User: The target is a Roadblock/LAMTOR2 domain-containing protein from Nitrososphaeria, possibly just one domain of it, and the binder is a 67-residue minibinder.

Target sequence: MDKNDSSNSSASATVADAEKLNFQNKCVDFLNISDKIRYVGILNKFGRTIAGKLRKGTRPLLNPEQARDEHFIESVRQQLRNSFDASIGKTLFSITKNEHVTLILIPSQSREVLYYITTDKEVTLDRVNDIITKVKELE

Starting binder sequence: MTIAELIAEAERLVQQFKDLEGEQYSDEEYYANGGGFFVSDPDVLGRYESIFEAYVAVIRELIRRLQ

The predicted pose of the binder on its target:
């Protein structure tokens, strides 16, 4: 019980702490799917990164401003693509393969968040499919 | 609004989004939290959502006008 400071926000803070822990645990669980995964982020559908976990020892390739820009860009892209759902169905995942990393973007089951997962450049498409399958099993 | 004004508005909205993020955490906190942070204040959450939705709307209007 938090009696030293404030008594009127305790229940709200407890709910927020549980949501924060849940997303943080998902980042850890997804990171543990493969040692080839560099980073796991969870984006809300409005462009904000709500949790993230970089593999210990991995040097970020993007500085913070660049990383925020890319997360915003990917959220906008998904939002714009959602207008095609009636015609071609919902996005199941998307893959962007860059020279140094591969990005796997997976809308969650609820579609309220996007899982943002980067791997080494040498990850095969079969391994990407395995990662996607395990993410869907663990969420 | 003209196309030029819509483009300027899109750029302004991106900057507003980034400014709001800068109010919530520093670059050092960014690295410590793996790129994420959690916001529970409904007013702050609403501001993020409004800026993002406005941006998407501007982009859709630009697409409509350039067709």
């Amino acid at each position: 019980m938090d009696k030293n400071d404030s008594s009127n926000s305790s229940a709200s803070a407890t709910v927020a702490d549980a949501e924060k822990l849940n997303f943080q645990n998902k980042c850890v669980d997804f990171l543990n799917i493969s040692d080839k995964i560099r980073y796991v982020g969870i984006l809300n559908k409005f462009g904000r990164t709500i949790a993230g976990k970089l593999r210990k020892g991995t040097r970020p390739l993007l500085n913070p401003e660049q990383a925020r820009d890319e997360h915003f860009i990917e959220s906008v892209r998904q939002q714009l693509r959602n207008s095609f759902d009636a015609s071609i169905g919902k996005t199941l995942f998307s893959i962007t393969k860059n020279e140094h990393v591969t990005l796997i973007l997976i809308p969650s089951q609820s579609r309220e968040v996007l899982y943002y997962i980067t791997t080494d450049k040498e990850v095969t498409l079969d391994r990407v499919n395995d990662i996607i399958t395990k993410v869907k099993e663990l969420e | 609004m003209t196309i030029a004004e819509l483009i300027a508005e899109a750029e302004r909205l991106v900057q507003q989004f980034k400014d709001l993020e800068g109010e919530q955490y520093s670059d050092e906190e960014y690295y410590a939290n793996g790129g994420g942070f959690f916001v529970s204040d409904p007013d702050v959450l609403g501001r993020y959502e409004s800026i993002f939705e406005a941006y998407v709307a501007v982009i859709r209007e630009l697409i409509r006008r350039l067709q």

What does the site look like?

Model: On the target, a loop from K45 to T49 lies between strand residues and a helical face, which runs from P64 past the charged E65, R68 and D69 to the nonpolar F72, V76 and L80. The binder meets this surface with three helices and a glycine-rich loop. Every structure, gain, loss and neutral effect described here is a computational estimate, not a measurement.

User: Call the best design so far the template, beginning with the starting binder. What would you expect if V56G were applied to it?

Model: Expect much weaker binding. V56, in the binder's third helix, rests against target Q79, and with glycine there is no reliable prediction of how the binder sits. Glycine removes the side chain and tends to loosen helices, so either effect could contribute.

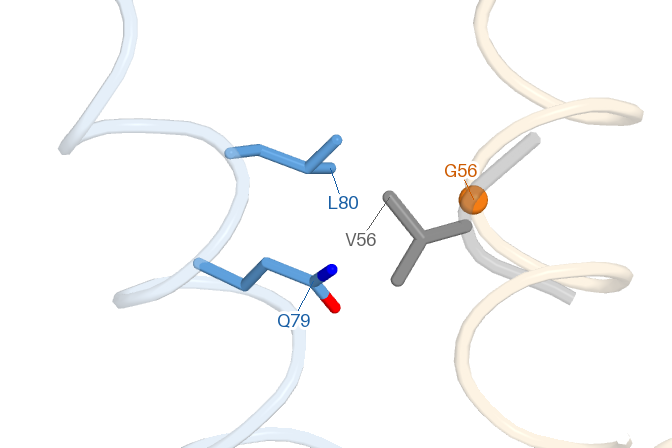
V56G near target Q79 and L80, with the old side chain gray, the new one orange and target residues blue. In every panel, a dashed line is a polar contact in that particular model; the text counts only contacts that most of the models share.

User: Tell me whether the F52W variant gains or loses affinity.

Model: It loses predicted affinity. Binder F52, also in the third helix, nestles among target K45, F46, G47, F72, S75, V76 and Q79. The variant cannot be placed with confidence, perhaps because this niche is too tight for tryptophan's larger ring system.

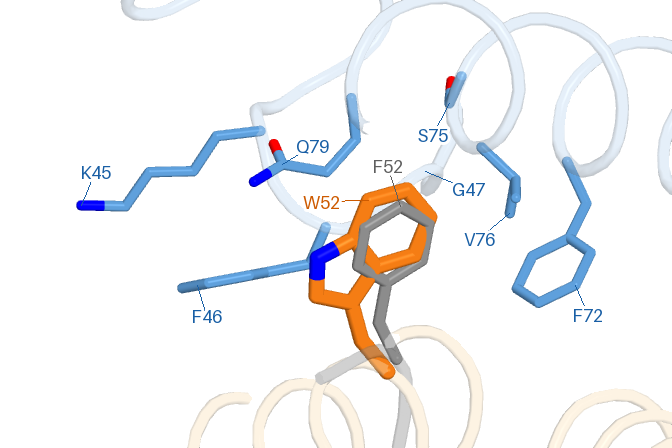
F52W among target F46, G47, F72, S75, V76 and Q79.

User: Would V56Y be considered an affinity-maturing substitution?

Model: No, it is predicted to erode affinity. Valine's contact with target Q79 gives way to an uncertain binding arrangement. Since glycine also fares badly, a compact nonpolar side chain may suit this position.

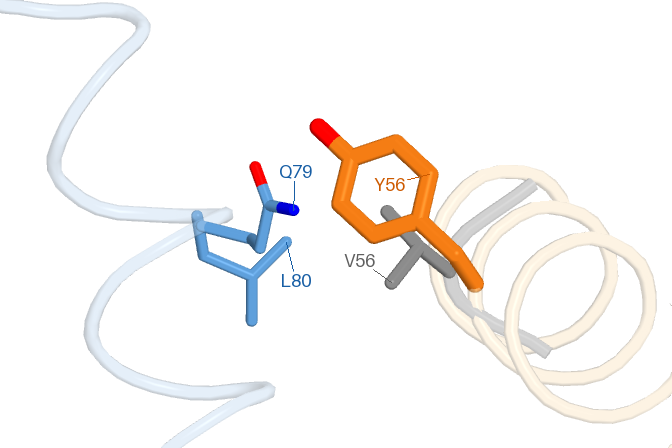
V56Y beside target Q79 and L80.

User: Can you tell me whether G36H, S40Q and E49S together improve or worsen binding?

Model: They worsen predicted binding greatly. In the binder's loop, G36 skims target T49 through G52 and S40 grazes A16, while E49 in the third helix leans on target F46. The variant has no dependable pose. Histidine may crowd the target strand, but this round cannot separate the substitutions.

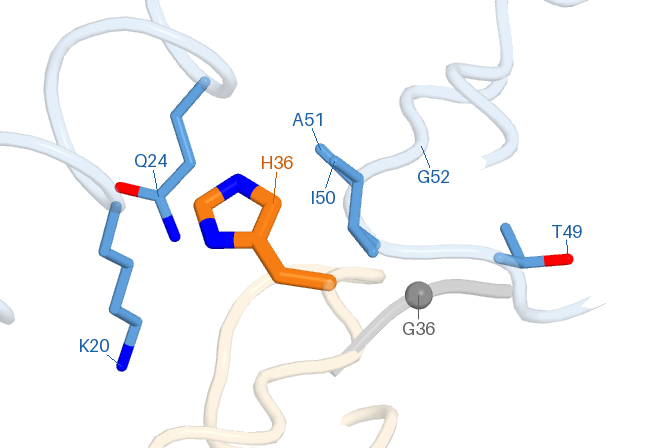
G36H, laid onto the template's pose, near target K20, Q24 and T49 through G52.

User: Where does G35Q land relative to the template?

Model: On par in the predictions, so it is not kept. Binder G35 only brushes target Y39 and T49. Glutamine packs against Y39, but binder V14 loses contact with target F72, and binder E21 stops packing against R68. The gain and losses may cancel.

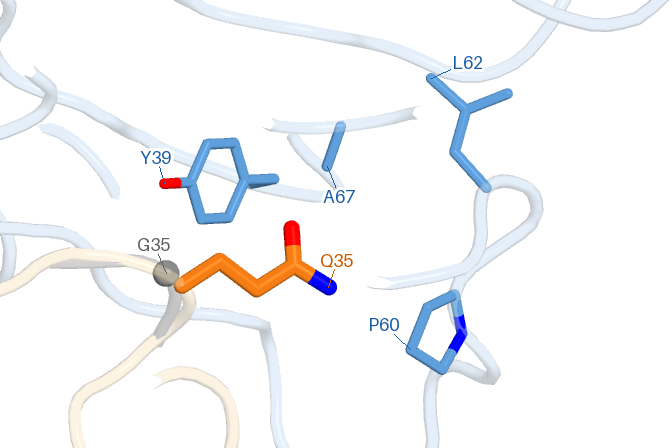
G35Q with target Y39, P60, L62 and A67.

User: Does G35E reduce the binder's affinity?

Model: Yes, it reduces predicted affinity, and the model no longer settles on a placement. Similarly sized glutamine is tolerated beside target Y39, so the negative charge is a likelier cause than bulk.

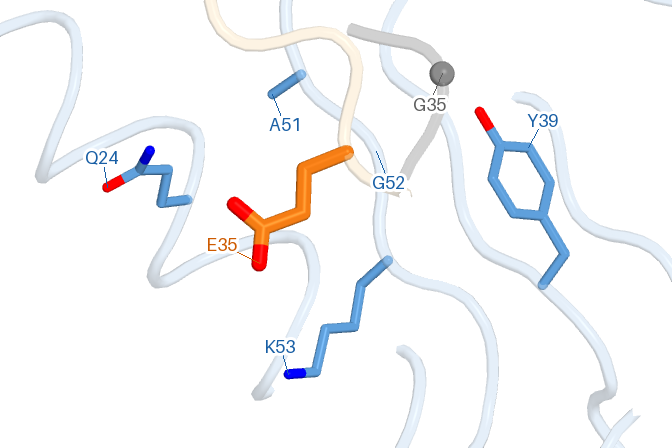
G35E, laid onto the template's pose, near target Y39, A51, G52 and K53.

User: What would you expect from F17W?

Model: Expect roughly unchanged binding. Either ring at this first-helix position lies against target G47, R48 and F72. Tryptophan reaches no new partner, and binder V14 and F52 lose touch with target F72 and K45, respectively. There seems to be room for the larger ring but no reward, and F17 stays.

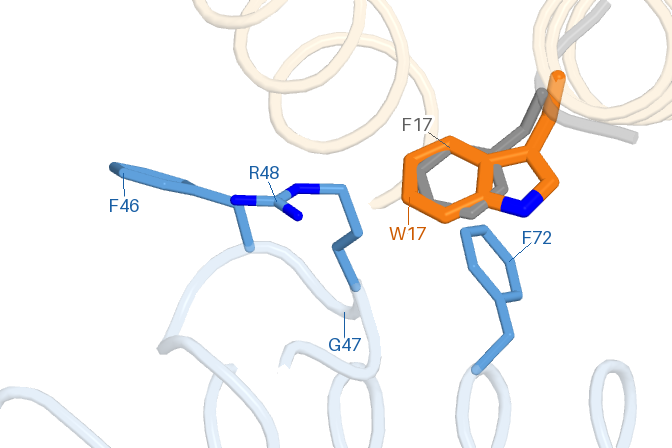
F17W against target F46, G47, R48 and F72.

User: Does a variant with E21D, F52S and V56E gain or lose affinity?

Model: It loses a great deal of predicted affinity. In the template, E21 forms a salt bridge with target R68, F52 fills the niche by F46 and F72, and V56 touches Q79. No trustworthy complex emerges for the variant. Making nonpolar contact residues polar is plausibly costly, though the shorter acid may share the blame.

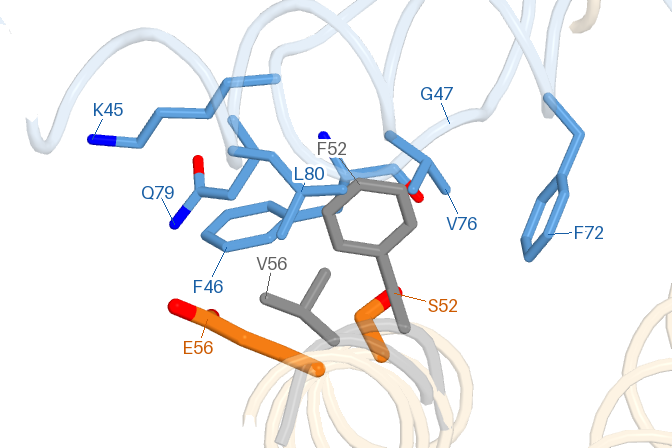
F52S and V56E, laid onto the template's pose, near target F46, F72, V76, Q79 and L80.

User: Would Y31F, F38Y and V39W together mature affinity?

Model: No, they erode computed affinity. Binder Y31, in the second helix, contacts target P60 and P64. In the binder's loop, F38 lies on target A16, E19, K20 and F23, and V39 on R48. The added loop bulk may fit poorly, but the variant's pose is too uncertain to tell.

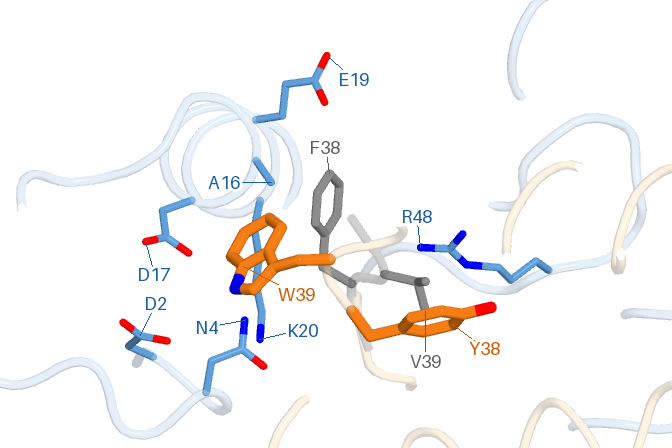
F38Y and V39W with target A16, E19, K20 and R48.

User: Does Y30W improve or worsen binding?

Model: It improves predicted binding greatly and becomes the template. Y30, in the binder's second helix, touches target P64 and A67, whereas tryptophan spans T49, P64, R68 and H71. Its broader ring probably helps by linking the target's loop and helix. Meanwhile, a backbone hydrogen bond to target Y39 shifts from binder G34 to G35, and binder E21 stops packing against R68.

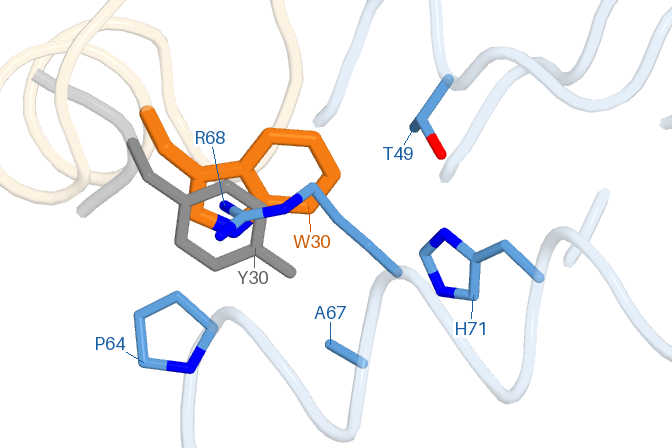
Y30W among target T49, P64, A67, R68 and H71.

User: Where does a variant with K18Y, Y48R and Y55W land relative to this template?

Model: Far below it in the predictions, with no convincing pose. Binder K18 forms salt bridges with target E65 and D69, which tyrosine cannot make. Binder Y48 rests on target R48, where arginine would bring like charges together, and binder Y55 fits against target F72 and V76, where tryptophan might crowd. Any of these could contribute.

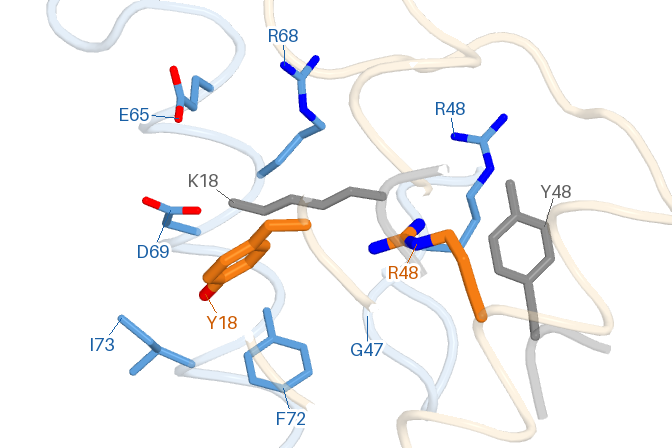
K18Y and Y48R with target R48, E65, R68, D69 and F72.

User: Does V39I reduce affinity?

Model: No, it raises predicted affinity and joins Y30W in the template. Both valine and isoleucine at this loop position lean on target R48, so the contacts do not explain the gain. The extra carbon may simply cover arginine's nonpolar stem better.

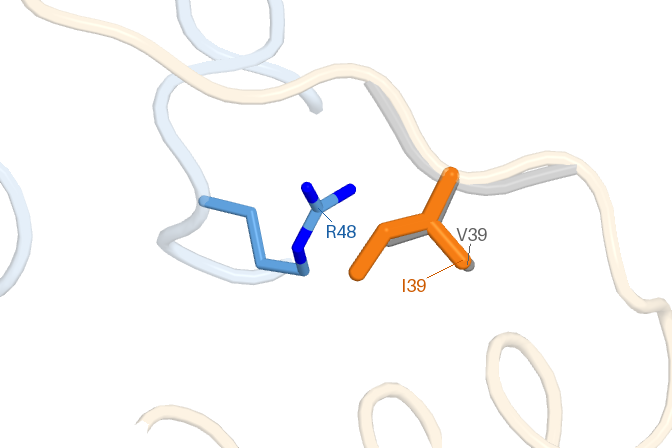
V39I beside target R48.

User: What would you expect if Y31A, Y48F and E53V were applied together?

Model: Expect stronger binding, and all three enter the template. Alanine gives up most of binder Y31's contact with target P64, while binder F48 and V53 keep their positions' contacts with target R48 and F46, respectively. Elsewhere, binder E21 regains a salt bridge with target R68, W30 trades target T49 for A67, and G34 loses a backbone hydrogen bond with target L54. This round credits only the combination.

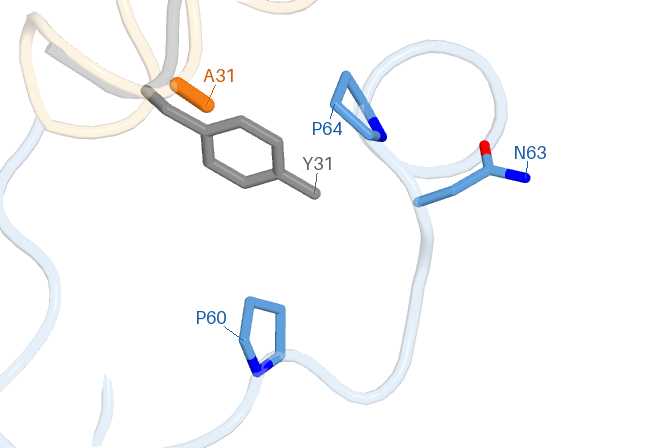
Y31A near target P60, N63 and P64.

User: Tell me whether G34Y gains or loses affinity.

Model: It loses modelled affinity. Binder G34 pairs its backbone with that of target K53. Tyrosine packs along target G52, K53 and L54, but its backbone bonds to Y39 instead, and binder Y25 comes away from target R68. The new packing apparently does not repay the loss of the arrangement that glycine allows.

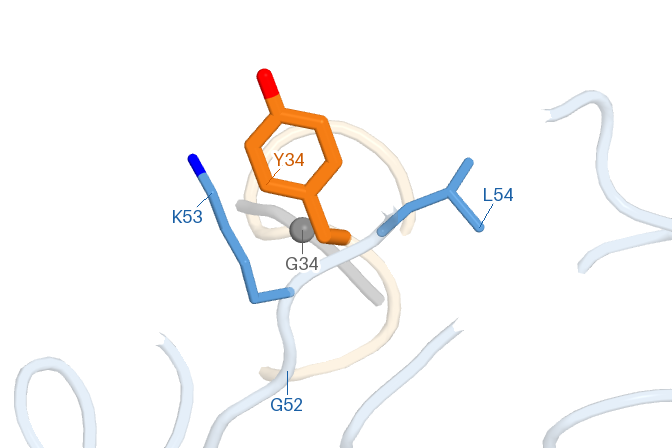
G34Y along target G52, K53 and L54.

User: Would G36S, I39D and F48E together count as affinity-maturing?

Model: No, they sharply erode predicted affinity. Binder S36 gains packing against target A51 and a hydrogen bond to the G52 backbone, and binder E48 forms a salt bridge with target R48. However, binder D39 has no stable contact, F17 leaves R48, and E21 switches from target R68 to R48. Binder G34 also exchanges its bond with target K53 for one with Y39. One reading is that nonpolar cover around R48 is worth more than added charge pairing, though no substitution is isolated.

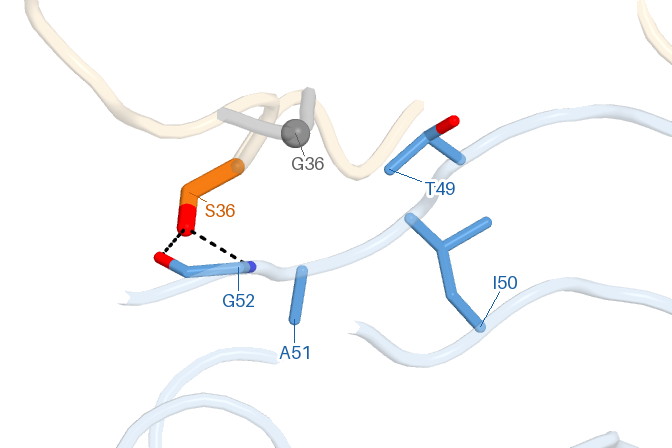
G36S beside target T49, I50, A51 and G52.

User: Can you tell me whether F37V improves or worsens binding?

Model: Neither; it is predicted to be neutral, and F37 stays. This loop residue hydrogen-bonds to target R48 and T49 through its backbone, which valine also does, so the ring seems dispensable. Binder Y25 swaps its packing against target R68 for a hydrogen bond to R48.

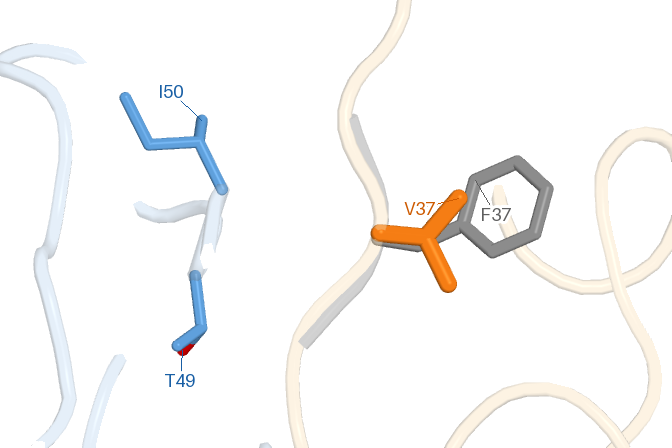
F37V near target T49 and I50.

User: Where does D27E land relative to the template?

Model: Below it in predicted binding. D27, in the binder's second helix, touches target P64 and forms a salt bridge with R68. Glutamate keeps the bridge but loses P64, while binder E21 and Y25 lose R68 and W30 loses target H71. Despite new backbone bonds from binder N33 and G34, the longer acid seems to unsettle the cluster around R68.

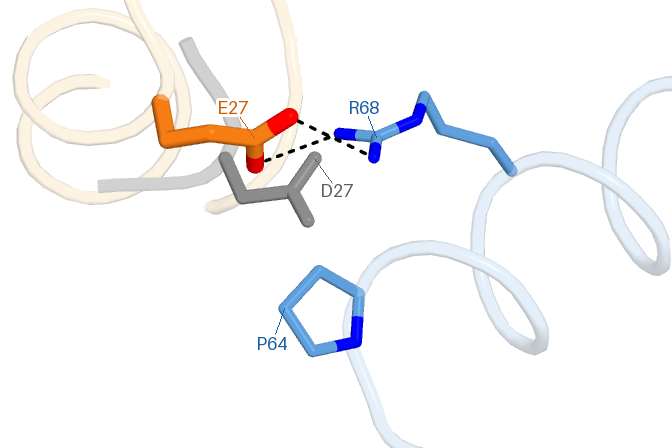
D27E with target P64 and R68.

User: Does E21D alone reduce affinity?

Model: Yes, it reduces computed affinity. From the binder's first helix, glutamate forms a salt bridge with target R68, whereas aspartate pairs with target R48. The charge is the same, so reach and the choice of partner probably matter.

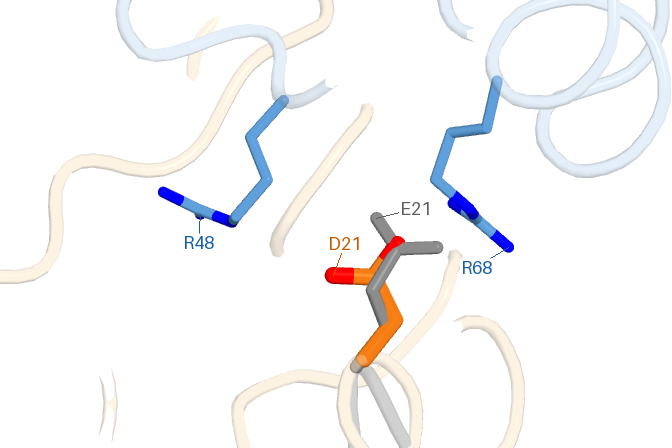
E21D with target R48 and R68.

User: What would you expect from V53E?

Model: Expect roughly unchanged binding, so V53 stays. Either side chain rests on target F46, though with glutamate binder Y25 loses contact with target R68. Because this restores the starting residue, the earlier combined gain probably owes more to Y31A, Y48F or both than to E53V.

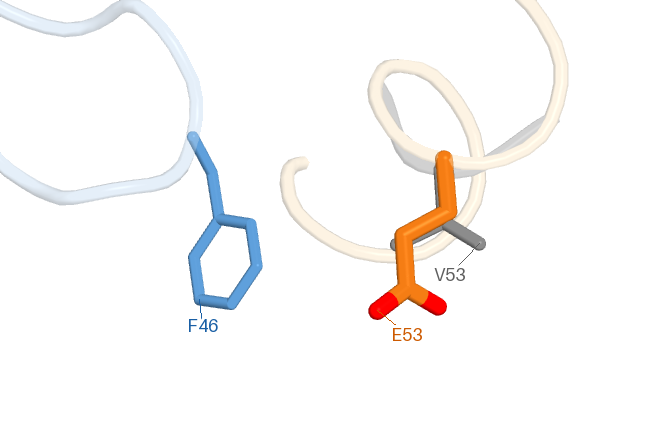
V53E beside target F46.

User: Which design ranks best overall?

Model: The one carrying Y30W, Y31A, V39I, Y48F and E53V. It is predicted to bind far better than the start, and its interface is modelled with confidence.

Final binder sequence: MTIAELIAEAERLVQQFKDLEGEQYSDEEWAANGGGFFISDPDVLGRFESIFVAYVAVIRELIRRLQ

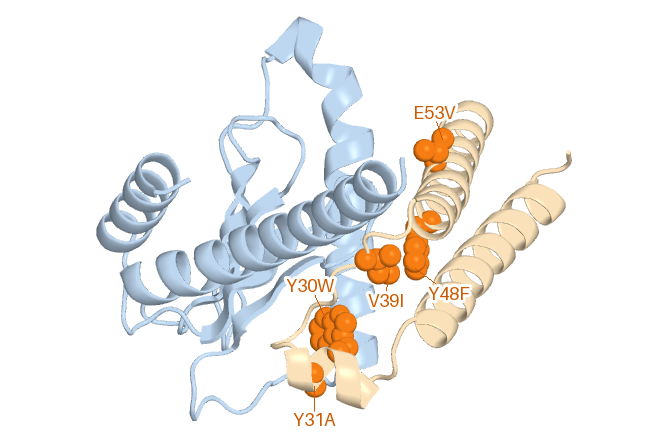
The final complex, with the target pale blue, the binder pale orange and side chains that differ from the start as orange spheres.

User: What does this target want from a binder?

Model: The predictions favor aromatic rings sized to their sites: tryptophan at binder position 30 against target P64, A67, R68 and H71, and phenylalanine at 52 between target F46 and the helix bearing F72. Around target R48 they favor nonpolar cover from binder F17, I39 and F48. For target R68, they favor acids of particular lengths, glutamate at 21 and aspartate at 27. The best design also retains K18 opposite target E65 and D69, and Y55 on target F72 and V76, though neither is varied alone.

In the binder's loop, the predictions favor preserving the backbone hydrogen bonds, with glycine at 34. Position 37 tolerates valine, and 53 takes valine or glutamate. They disfavor glutamate at 35, glycine or tyrosine in place of V56, a larger ring at 52, and combinations that replace nonpolar contacts with polar or charged side chains, even when new salt bridges appear.